Mutations in an antibody Fv modelled against dihydroneopterin aldolase

The target is 7,8-dihydroneopterin aldolase, a folate biosynthesis enzyme, from a Flavobacteriales bacterium. The site is a highly charged surface formed by helices and neighbouring loop and strand residues. Structures and effects on binding are all estimates from a structure prediction model, and none has been measured.

Target sequence: MNSIHINGIKGYGYHGCMEEESLIGQLYVVDVILRTDFTEAARTDDLKKTVDYVEVNRVVQEQLRKRSKLIETVTLRIAEDLMKLEGVEGVEVKVCKPSPPINGDVEAVCTTVTL

Starting Fv: VH: EVQLQESGPSLVKPSQTLSLTCSVTGDTIDLFAWSWIRKFPGNKLEYMGYIYRRGTTNYHPSLKSRISITRDTSKNQYYLQLNSVTTEDTATYYCARAILDYWGQGTSVTVSS VL: DIVLTQSPATLSVTPGDSVSLSCRASQSVGKRLHWYQQKSHESPRLLIKYISLSDSGIPSRFSGSGSGTDFTLSINSVETEDFGMYFCQQDSSKSSTFGGGTKLEIK

Computed backbone of the complex, before any changes:
Amino acid sequence: MNSIHINGIKGYGYHGCMEEESLIGQLYVVDVILRTDFTEAARTDDLKKTVDYVEVNRVVQEQLRKRSKLIETVTLRIAEDLMKLEGVEGVEVKVCKPSPPINGDVEAVCTTVTL
Amino acid sequence: EVQLQESGPSLVKPSQTLSLTCSVTGDTIDLFAWSWIRKFPGNKLEYMGYIYRRGTTNYHPSLKSRISITRDTSKNQYYLQLNSVTTEDTATYYCARAILDYWGQGTSVTVSS
Amino acid sequence: DIVLTQSPATLSVTPGDSVSLSCRASQSVGKRLHWYQQKSHESPRLLIKYISLSDSGIPSRFSGSGSGTDFTLSINSVETEDFGMYFCQQDSSKSSTFGGGTKLEIK
Repeated sequence: MNSIHINGIKGYGYHGCMEEESLIGQLYVVDVILRTDFTEAARTDDLKKTVDYVEVNRVVQEQLRKRSKLIETVTLRIAEDLMKLEGVEGVEVKVCKPSPPINGDVEAVCTTVTL
Repeated sequence: EVQLQESGPSLVKPSQTLSLTCSVTGDTIDLFAWSWIRKFPGNKLEYMGYIYRRGTTNYHPSLKSRISITRDTSKNQYYLQLNSVTTEDTATYYCARAILDYWGQGTSVTVSS
Repeated sequence: DIVLTQSPATLSVTPGDSVSLSCRASQSVGKRLHWYQQKSHESPRLLIKYISLSDSGIPSRFSGSGSGTDFTLSINSVETEDFGMYFCQQDSSKSSTFGGGTKLEIK
């Protein structure tokens, strides 16, 4: 199964359980793997026969703007919406919160959803 | 909240064209797939086809020669045309979004002389 | 076309019973198998998507399972509001199809 990787999509969001997180927000990082058959697009050099990464970014940004308490929730929403794009047979979505409110030296907390 | 509403005639004569409108509120029809489905007497559902963001369409093979799905993004509406109808096209017609997570209320269409 | 065969065609139960509805595909549909409820004079309602994920607002008594070609919708402790038609649907191909439905009725 062929895949398209779109890494490092950055979007501002207000996710988390803490009141500060809902008011201040932070920059989230999203990585997407799309499982799709782009063989015909590659053989014919035709952009119309593969998944449009502009549409992927739009889905990711729209879902990041919808606040949730859990990053698991936003990660699942992104994955579910990406599955609605034509030509997408499967997805893997990873959302990272780079400044988690965790005691200790933790750089990020990330959640991955595979559909 | 996304809402879909079908409208059009409830009675169509054989050999004529059935034309239906789906009006959408709470979302724009410029992303994802927008579908038509029908339910026959006897509770059988048939997926008729969809129109996608860039205006591309996909139709059930048995309908391909007589179906057309179009849209008007300025009115946030999409349409079904089914040519050369017979009494076998009598059904309740639904519009629905994407993986069919939102459905219209349905409109009953009878094909009869 | 991928044919979805639902069984039984009719299931008569008493409220409080737990039931399982079957959907079998003529070929693999991967994870792209969804379940809908339709009550009389209503539009279908999405219950379960991608085999086992509940749609928003669906009671926890509904659950889905299965893989490949064999899928099950389970209703734990049927309530009077649950009677109606149940359909499975696959969209693993561009030519999506529905199962023939199972009628859940009061015994």

Antibody residues carry the prefix H: or L: and are numbered sequentially along each chain; target residues have no prefix. At the start, the heavy chain meets Glu55, Arg58, Asp81, Lys84, Leu85 and Glu86, and the light chain reaches Glu80, Met83 and Glu86. Each step is compared with the parent, the best design so far.

The first step is H:Ile29Asn in CDR-H1, where the isoleucine has no stable contact with the target. The mutant comes out ahead in the prediction and becomes the parent. Asn29 lightly brushes Arg58 and Glu62, charged residues that probably suit an amide better than a hydrocarbon. Contacts also shift elsewhere: L:Lys31 gains a hydrogen bond to the Thr114 backbone and L:Arg32 packs against Met83, while H:Tyr50 and H:Tyr52 lose hydrogen bonds to Glu86 and Glu55, respectively. The benefit may therefore be partly indirect.

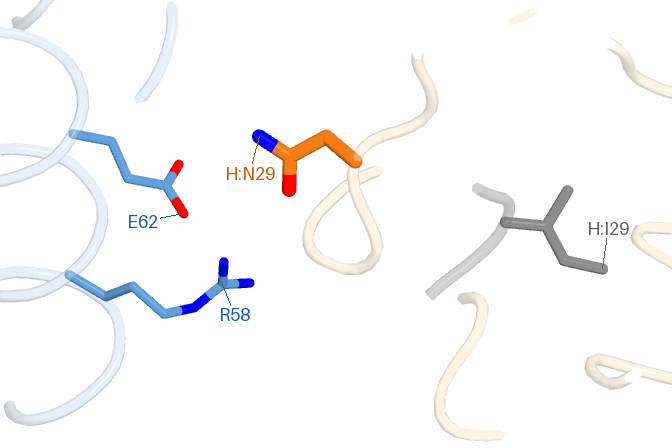
H:Ile29Asn near Arg58 and Glu62, with the old side chain in gray, the new one in orange and target residues in blue. The close-ups each come from a single predicted structure, whose polar contacts are dashed; the description keeps to bonds found in a majority of the models.

L:Tyr50Phe removes the hydroxyl from a CDR-L2 ring that lies against Met83 and Leu115. Predicted affinity is higher, and the mutation is kept. The phenylalanine stays on Met83, while L:Leu53 now covers Leu115. This nonpolar patch seems to have little use for a hydroxyl.

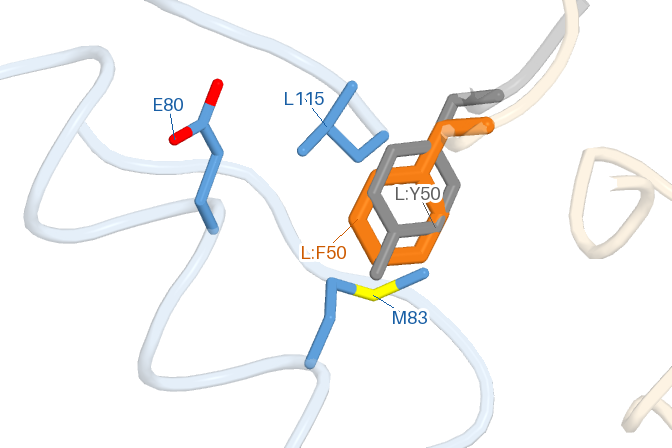
L:Tyr50Phe with Glu80, Met83 and Leu115.

In CDR-H2, H:Thr56Arg replaces a threonine that rests on Glu86 and hydrogen-bonds to it. Predicted binding is reduced, so the parent stands. The arginine does form a salt bridge with Glu86, but H:Arg54 already pairs with that carboxylate, and another long, flexible cation may add little in exchange for a compact hydrogen-bond donor.

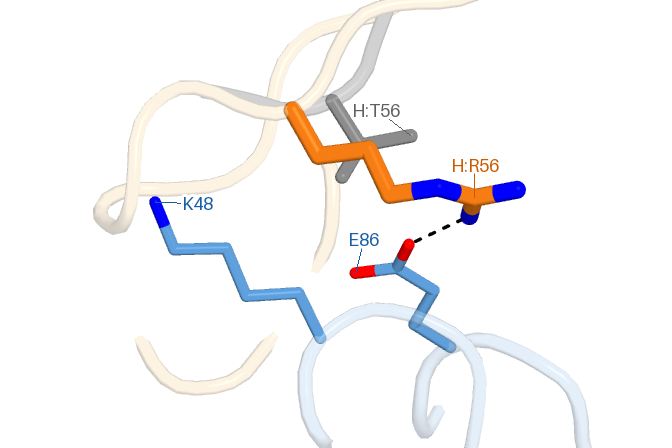
H:Thr56Arg with Lys48 and Glu86.

H:Tyr52Trp enlarges the CDR-H2 ring that packs against Leu85 and Glu86. This variant falls far behind in the prediction and is dropped. It yields no reliable model of the complex, so its contacts cannot be read; possibly the indole does not fit the surroundings this parent provides.

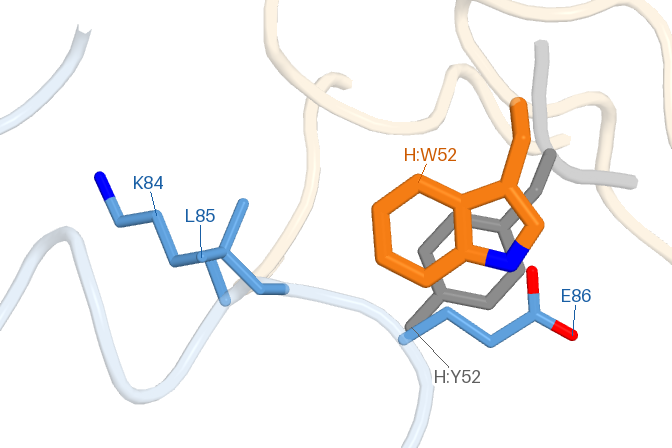
H:Tyr52Trp with Lys84, Leu85 and Glu86.

The next step, H:Arg54Asn, alters a CDR-H2 residue that forms a salt bridge with Glu86. Predicted affinity is much lower, and the arginine is retained. The model cannot place the mutant with confidence. A short, neutral amide has neither the reach nor the charge of arginine, which plausibly matters beside an acidic residue.

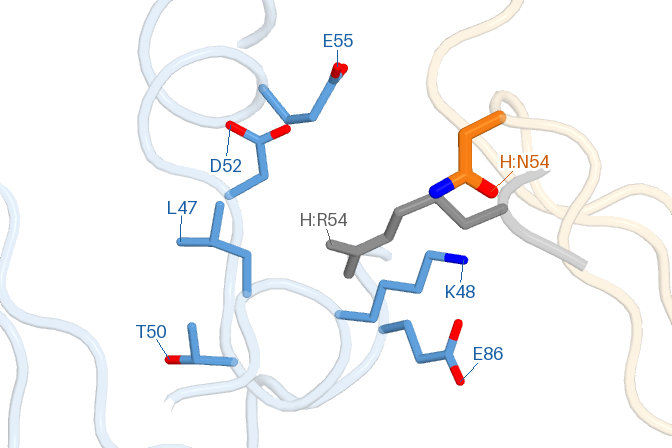
H:Arg54Asn with nearby target residues, including Thr50, Asp52, Glu55 and Glu86.

H:Tyr52Trp/L:Ser54Leu combines the change of ring over Leu85 and Glu86 with a mutation at a CDR-L2 serine that has no steady target contact. Predicted binding is greatly reduced, and neither is kept. The pose is again uncertain. Since the tryptophan alone behaves similarly, the step shows only that the leucine does not compensate for it.

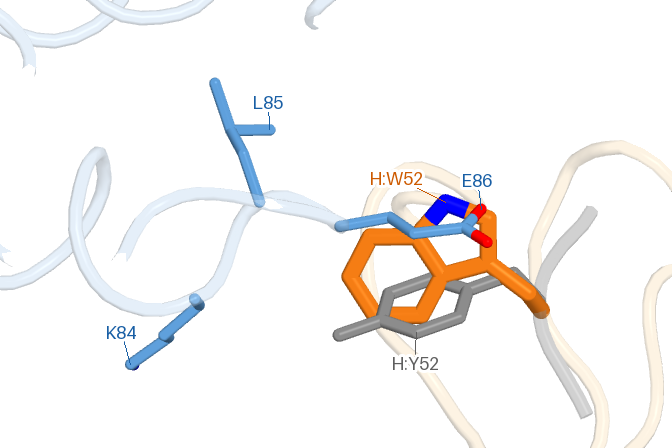
The H:Tyr52Trp mutation of this pair, with Lys84, Leu85 and Glu86.

H:Leu31Ile changes the branching of a CDR-H1 residue nestled against Glu55, Arg58 and Leu85. The isomer comes out far behind in the prediction and is discarded. Isoleucine touches Val59 and Leu85 but leaves Glu55 and Arg58, and neighbouring H:Phe32 loses Leu85. With hydrophobicity nearly constant, shape is the likely cause: branching close to the backbone appears to disturb the packing.

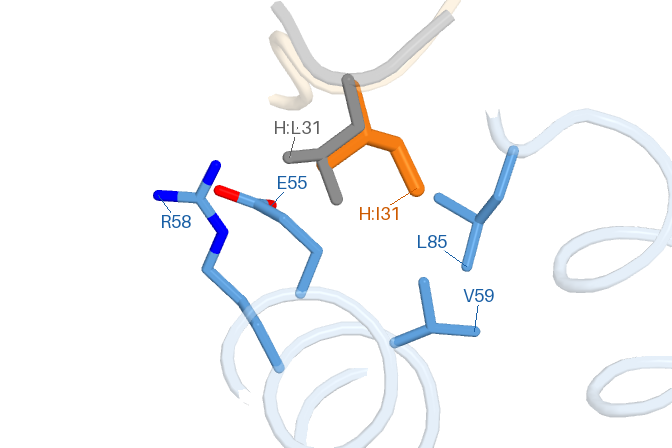
H:Leu31Ile with Glu55, Arg58, Val59 and Leu85.

H:Tyr52Lys/H:Asp101Lys puts lysines in place of the ring on Leu85 and Glu86 and of the CDR-H3 aspartate paired with Lys84. Predicted affinity drops sharply, leaving the parent in place. No dependable pose emerges. Lost aromatic packing and a new positive charge facing Lys84 could each contribute, and the step does not separate them.

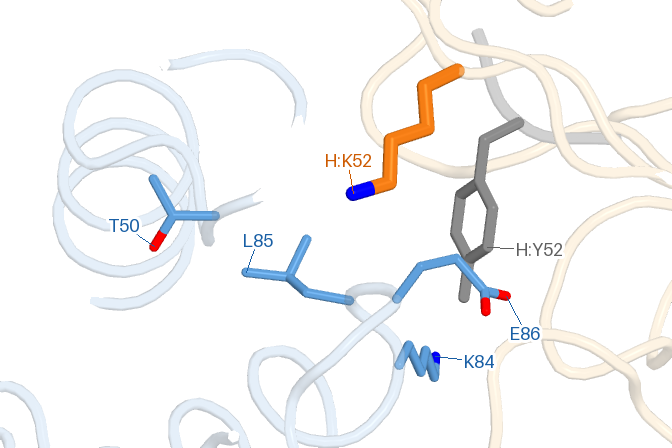
The H:Tyr52Lys mutation of this pair, with Thr50, Lys84, Leu85 and Glu86.

H:Trp34Arg/H:Tyr52Trp changes a CDR-H1 tryptophan with no stable target contact, together with the tyrosine on Leu85 and Glu86. Predicted binding is improved, and the double mutant becomes the parent. H:Trp52 spans Lys84, Leu85 and Glu86. H:Arg53 gains a salt bridge to Asp52 and packs on Glu55, and H:Arg54 bonds to the Thr50 backbone, although H:Thr56 no longer packs on Glu86. H:Arg34 itself makes no steady contact, yet it is all that distinguishes this design from the single tryptophan mutant. It may help the loops accommodate the indole, but the contacts do not show how, and it is never tested alone.

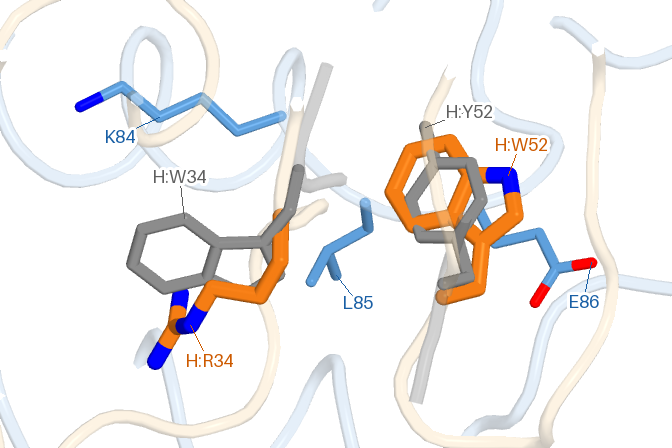
H:Trp34Arg/H:Tyr52Trp with Lys84, Leu85 and Glu86.

H:Thr56Arg is tried on this parent, where the threonine hydrogen-bonds to Glu86. Predicted binding is essentially unchanged, and the threonine stays. Arginine now lies against Glu86 without a salt bridge. In neither background does extra positive charge here offer an advantage, perhaps because Glu86 already has a partner.

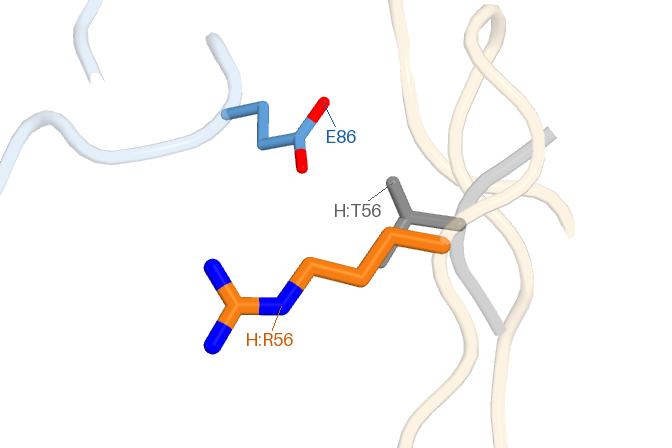
H:Thr56Arg beside Glu86.

H:Asp101Gln neutralises the CDR-H3 residue that forms a salt bridge with Lys84. The prediction puts the mutant about level with the parent, which is retained. Glutamine only grazes Lys84, so this ion pair seems to contribute little, as is common when charges are exposed to water.

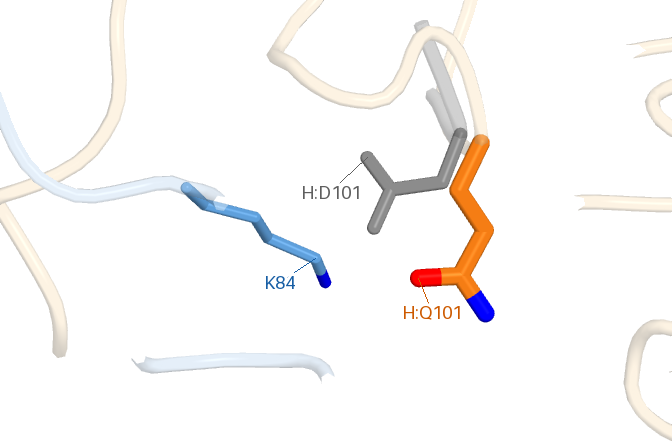
H:Asp101Gln beside Lys84.

H:Leu31Thr places a small polar residue where leucine packs against Glu55, Arg58 and Leu85. Predicted affinity is far lower, and the mutation is set aside. Threonine hydrogen-bonds to Glu55 but reaches neither Arg58 nor Leu85. H:Arg53 loses its Asp52 salt bridge and its packing on Glu55, and L:Leu53 leaves Glu80. As with isoleucine, a β-branched side chain apparently cannot reproduce the fit of leucine, even with an added hydrogen bond.

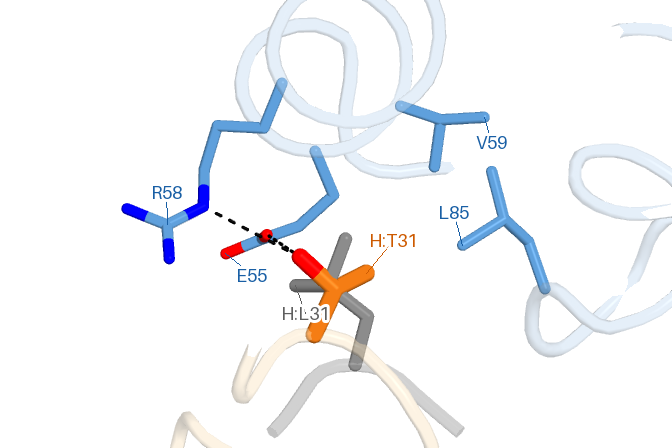
H:Leu31Thr with Glu55, Arg58, Val59 and Leu85.

H:Leu31Tyr/H:Trp52Lys replaces the same leucine along with the tryptophan covering Lys84, Leu85 and Glu86. The pair comes out well behind in the prediction and is not carried forward. The Fv shifts on the target. The tyrosine packs against Arg58, Val59, Glu62 and Asp81 and hydrogen-bonds to Gln63 and Asp81, while the lysine forms salt bridges with Glu55 and Glu86. However, neither touches Leu85, and H:Arg53 loses Asp52 and Glu55. The new polar contacts seem not to repay the lost packing, though neither mutation can be singled out.

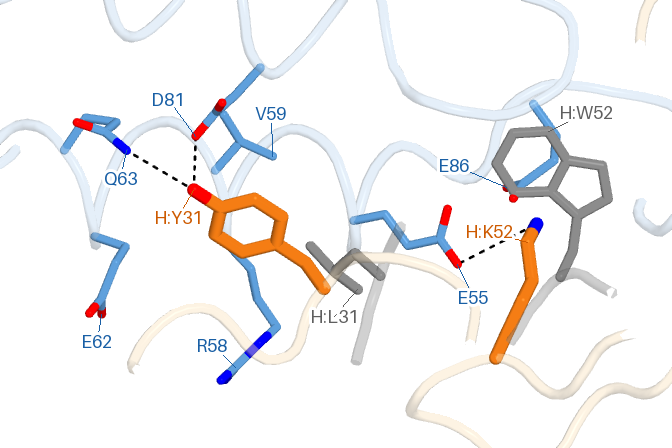
H:Leu31Tyr/H:Trp52Lys with Glu55, Arg58, Val59, Glu62, Gln63, Asp81 and Glu86.

H:Arg53Asn changes a CDR-H2 arginine that forms salt bridges with Asp52 and Glu55 but also sits close to the like charge of Arg58. Predicted binding is reduced, so the parent is kept. Asparagine manages only a hydrogen bond to Glu55, and H:Arg54 loses its salt bridge to Glu86. Attraction to the acidic residues probably outweighs any repulsion from Arg58.

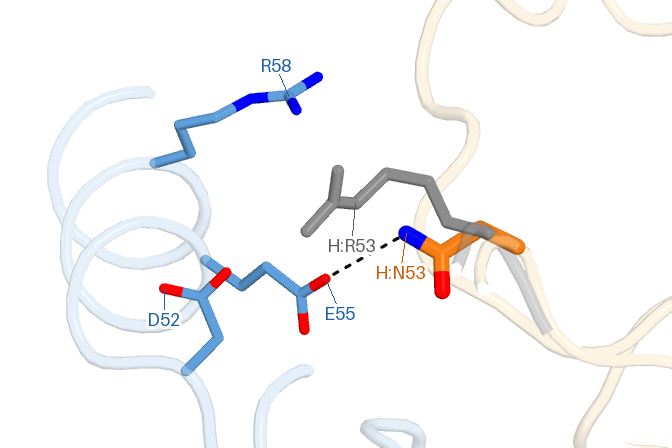
H:Arg53Asn with Asp52, Glu55 and Arg58.

H:Ile99Ser shrinks a CDR-H3 residue that packs against Lys84. Predicted affinity falls steeply, and the isoleucine remains. Serine still touches Lys84, but the light chain loses contacts: L:Lys31 with the Thr114 backbone, L:Arg32 with Met83 and L:Leu53 with Glu80. The bulk of isoleucine may both cover the hydrocarbon part of Lys84 and help seat the light chain.

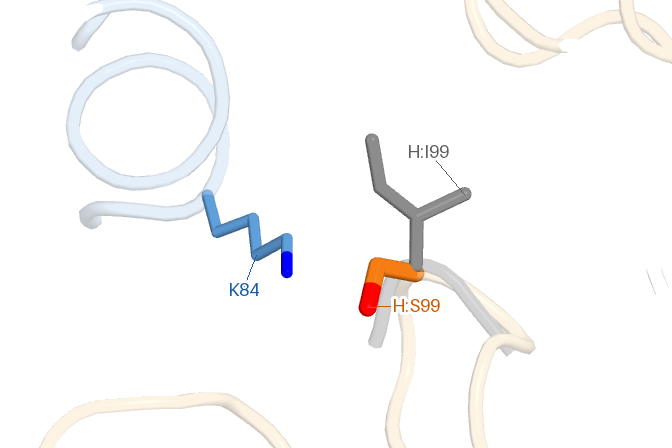
H:Ile99Ser beside Lys84.

The best design overall is H:Ile29Asn/H:Trp34Arg/H:Tyr52Trp/L:Tyr50Phe. It comes out far ahead of the starting Fv in the prediction, with a confidently modelled interface in which H:Asn29 hydrogen-bonds to Glu62.

Final Fv: VH: EVQLQESGPSLVKPSQTLSLTCSVTGDTNDLFARSWIRKFPGNKLEYMGYIWRRGTTNYHPSLKSRISITRDTSKNQYYLQLNSVTTEDTATYYCARAILDYWGQGTSVTVSS VL: DIVLTQSPATLSVTPGDSVSLSCRASQSVGKRLHWYQQKSHESPRLLIKFISLSDSGIPSRFSGSGSGTDFTLSINSVETEDFGMYFCQQDSSKSSTFGGGTKLEIK

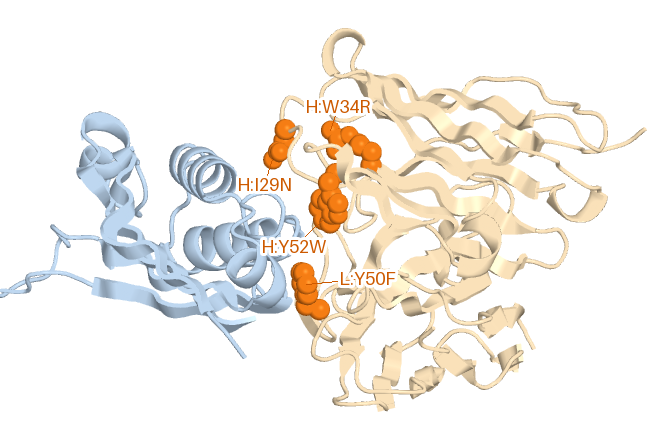
The final complex, with the target in pale blue, the Fv in pale orange and side chains that differ from the start as orange spheres.

The predictions favor a binder that packs closely around Lys84 and Leu85 and meets the nearby acidic residues with long, positive side chains. The packing calls for leucine at H:31, a bulky nonpolar residue such as isoleucine at H:99, and an aromatic ring at H:52, where tryptophan is favored only alongside H:Arg34. Arginines at H:53 and H:54 serve Asp52, Glu55 and Glu86. Toward the edges, the predictions prefer asparagine at H:29 near Glu62 and phenylalanine at L:50 on Met83, while the charge at H:101 appears dispensable. They argue against β-branched residues at H:31, shortening and neutralising either CDR-H2 arginine, adding another at H:56, and trading close packing for extra hydrogen bonds or salt bridges.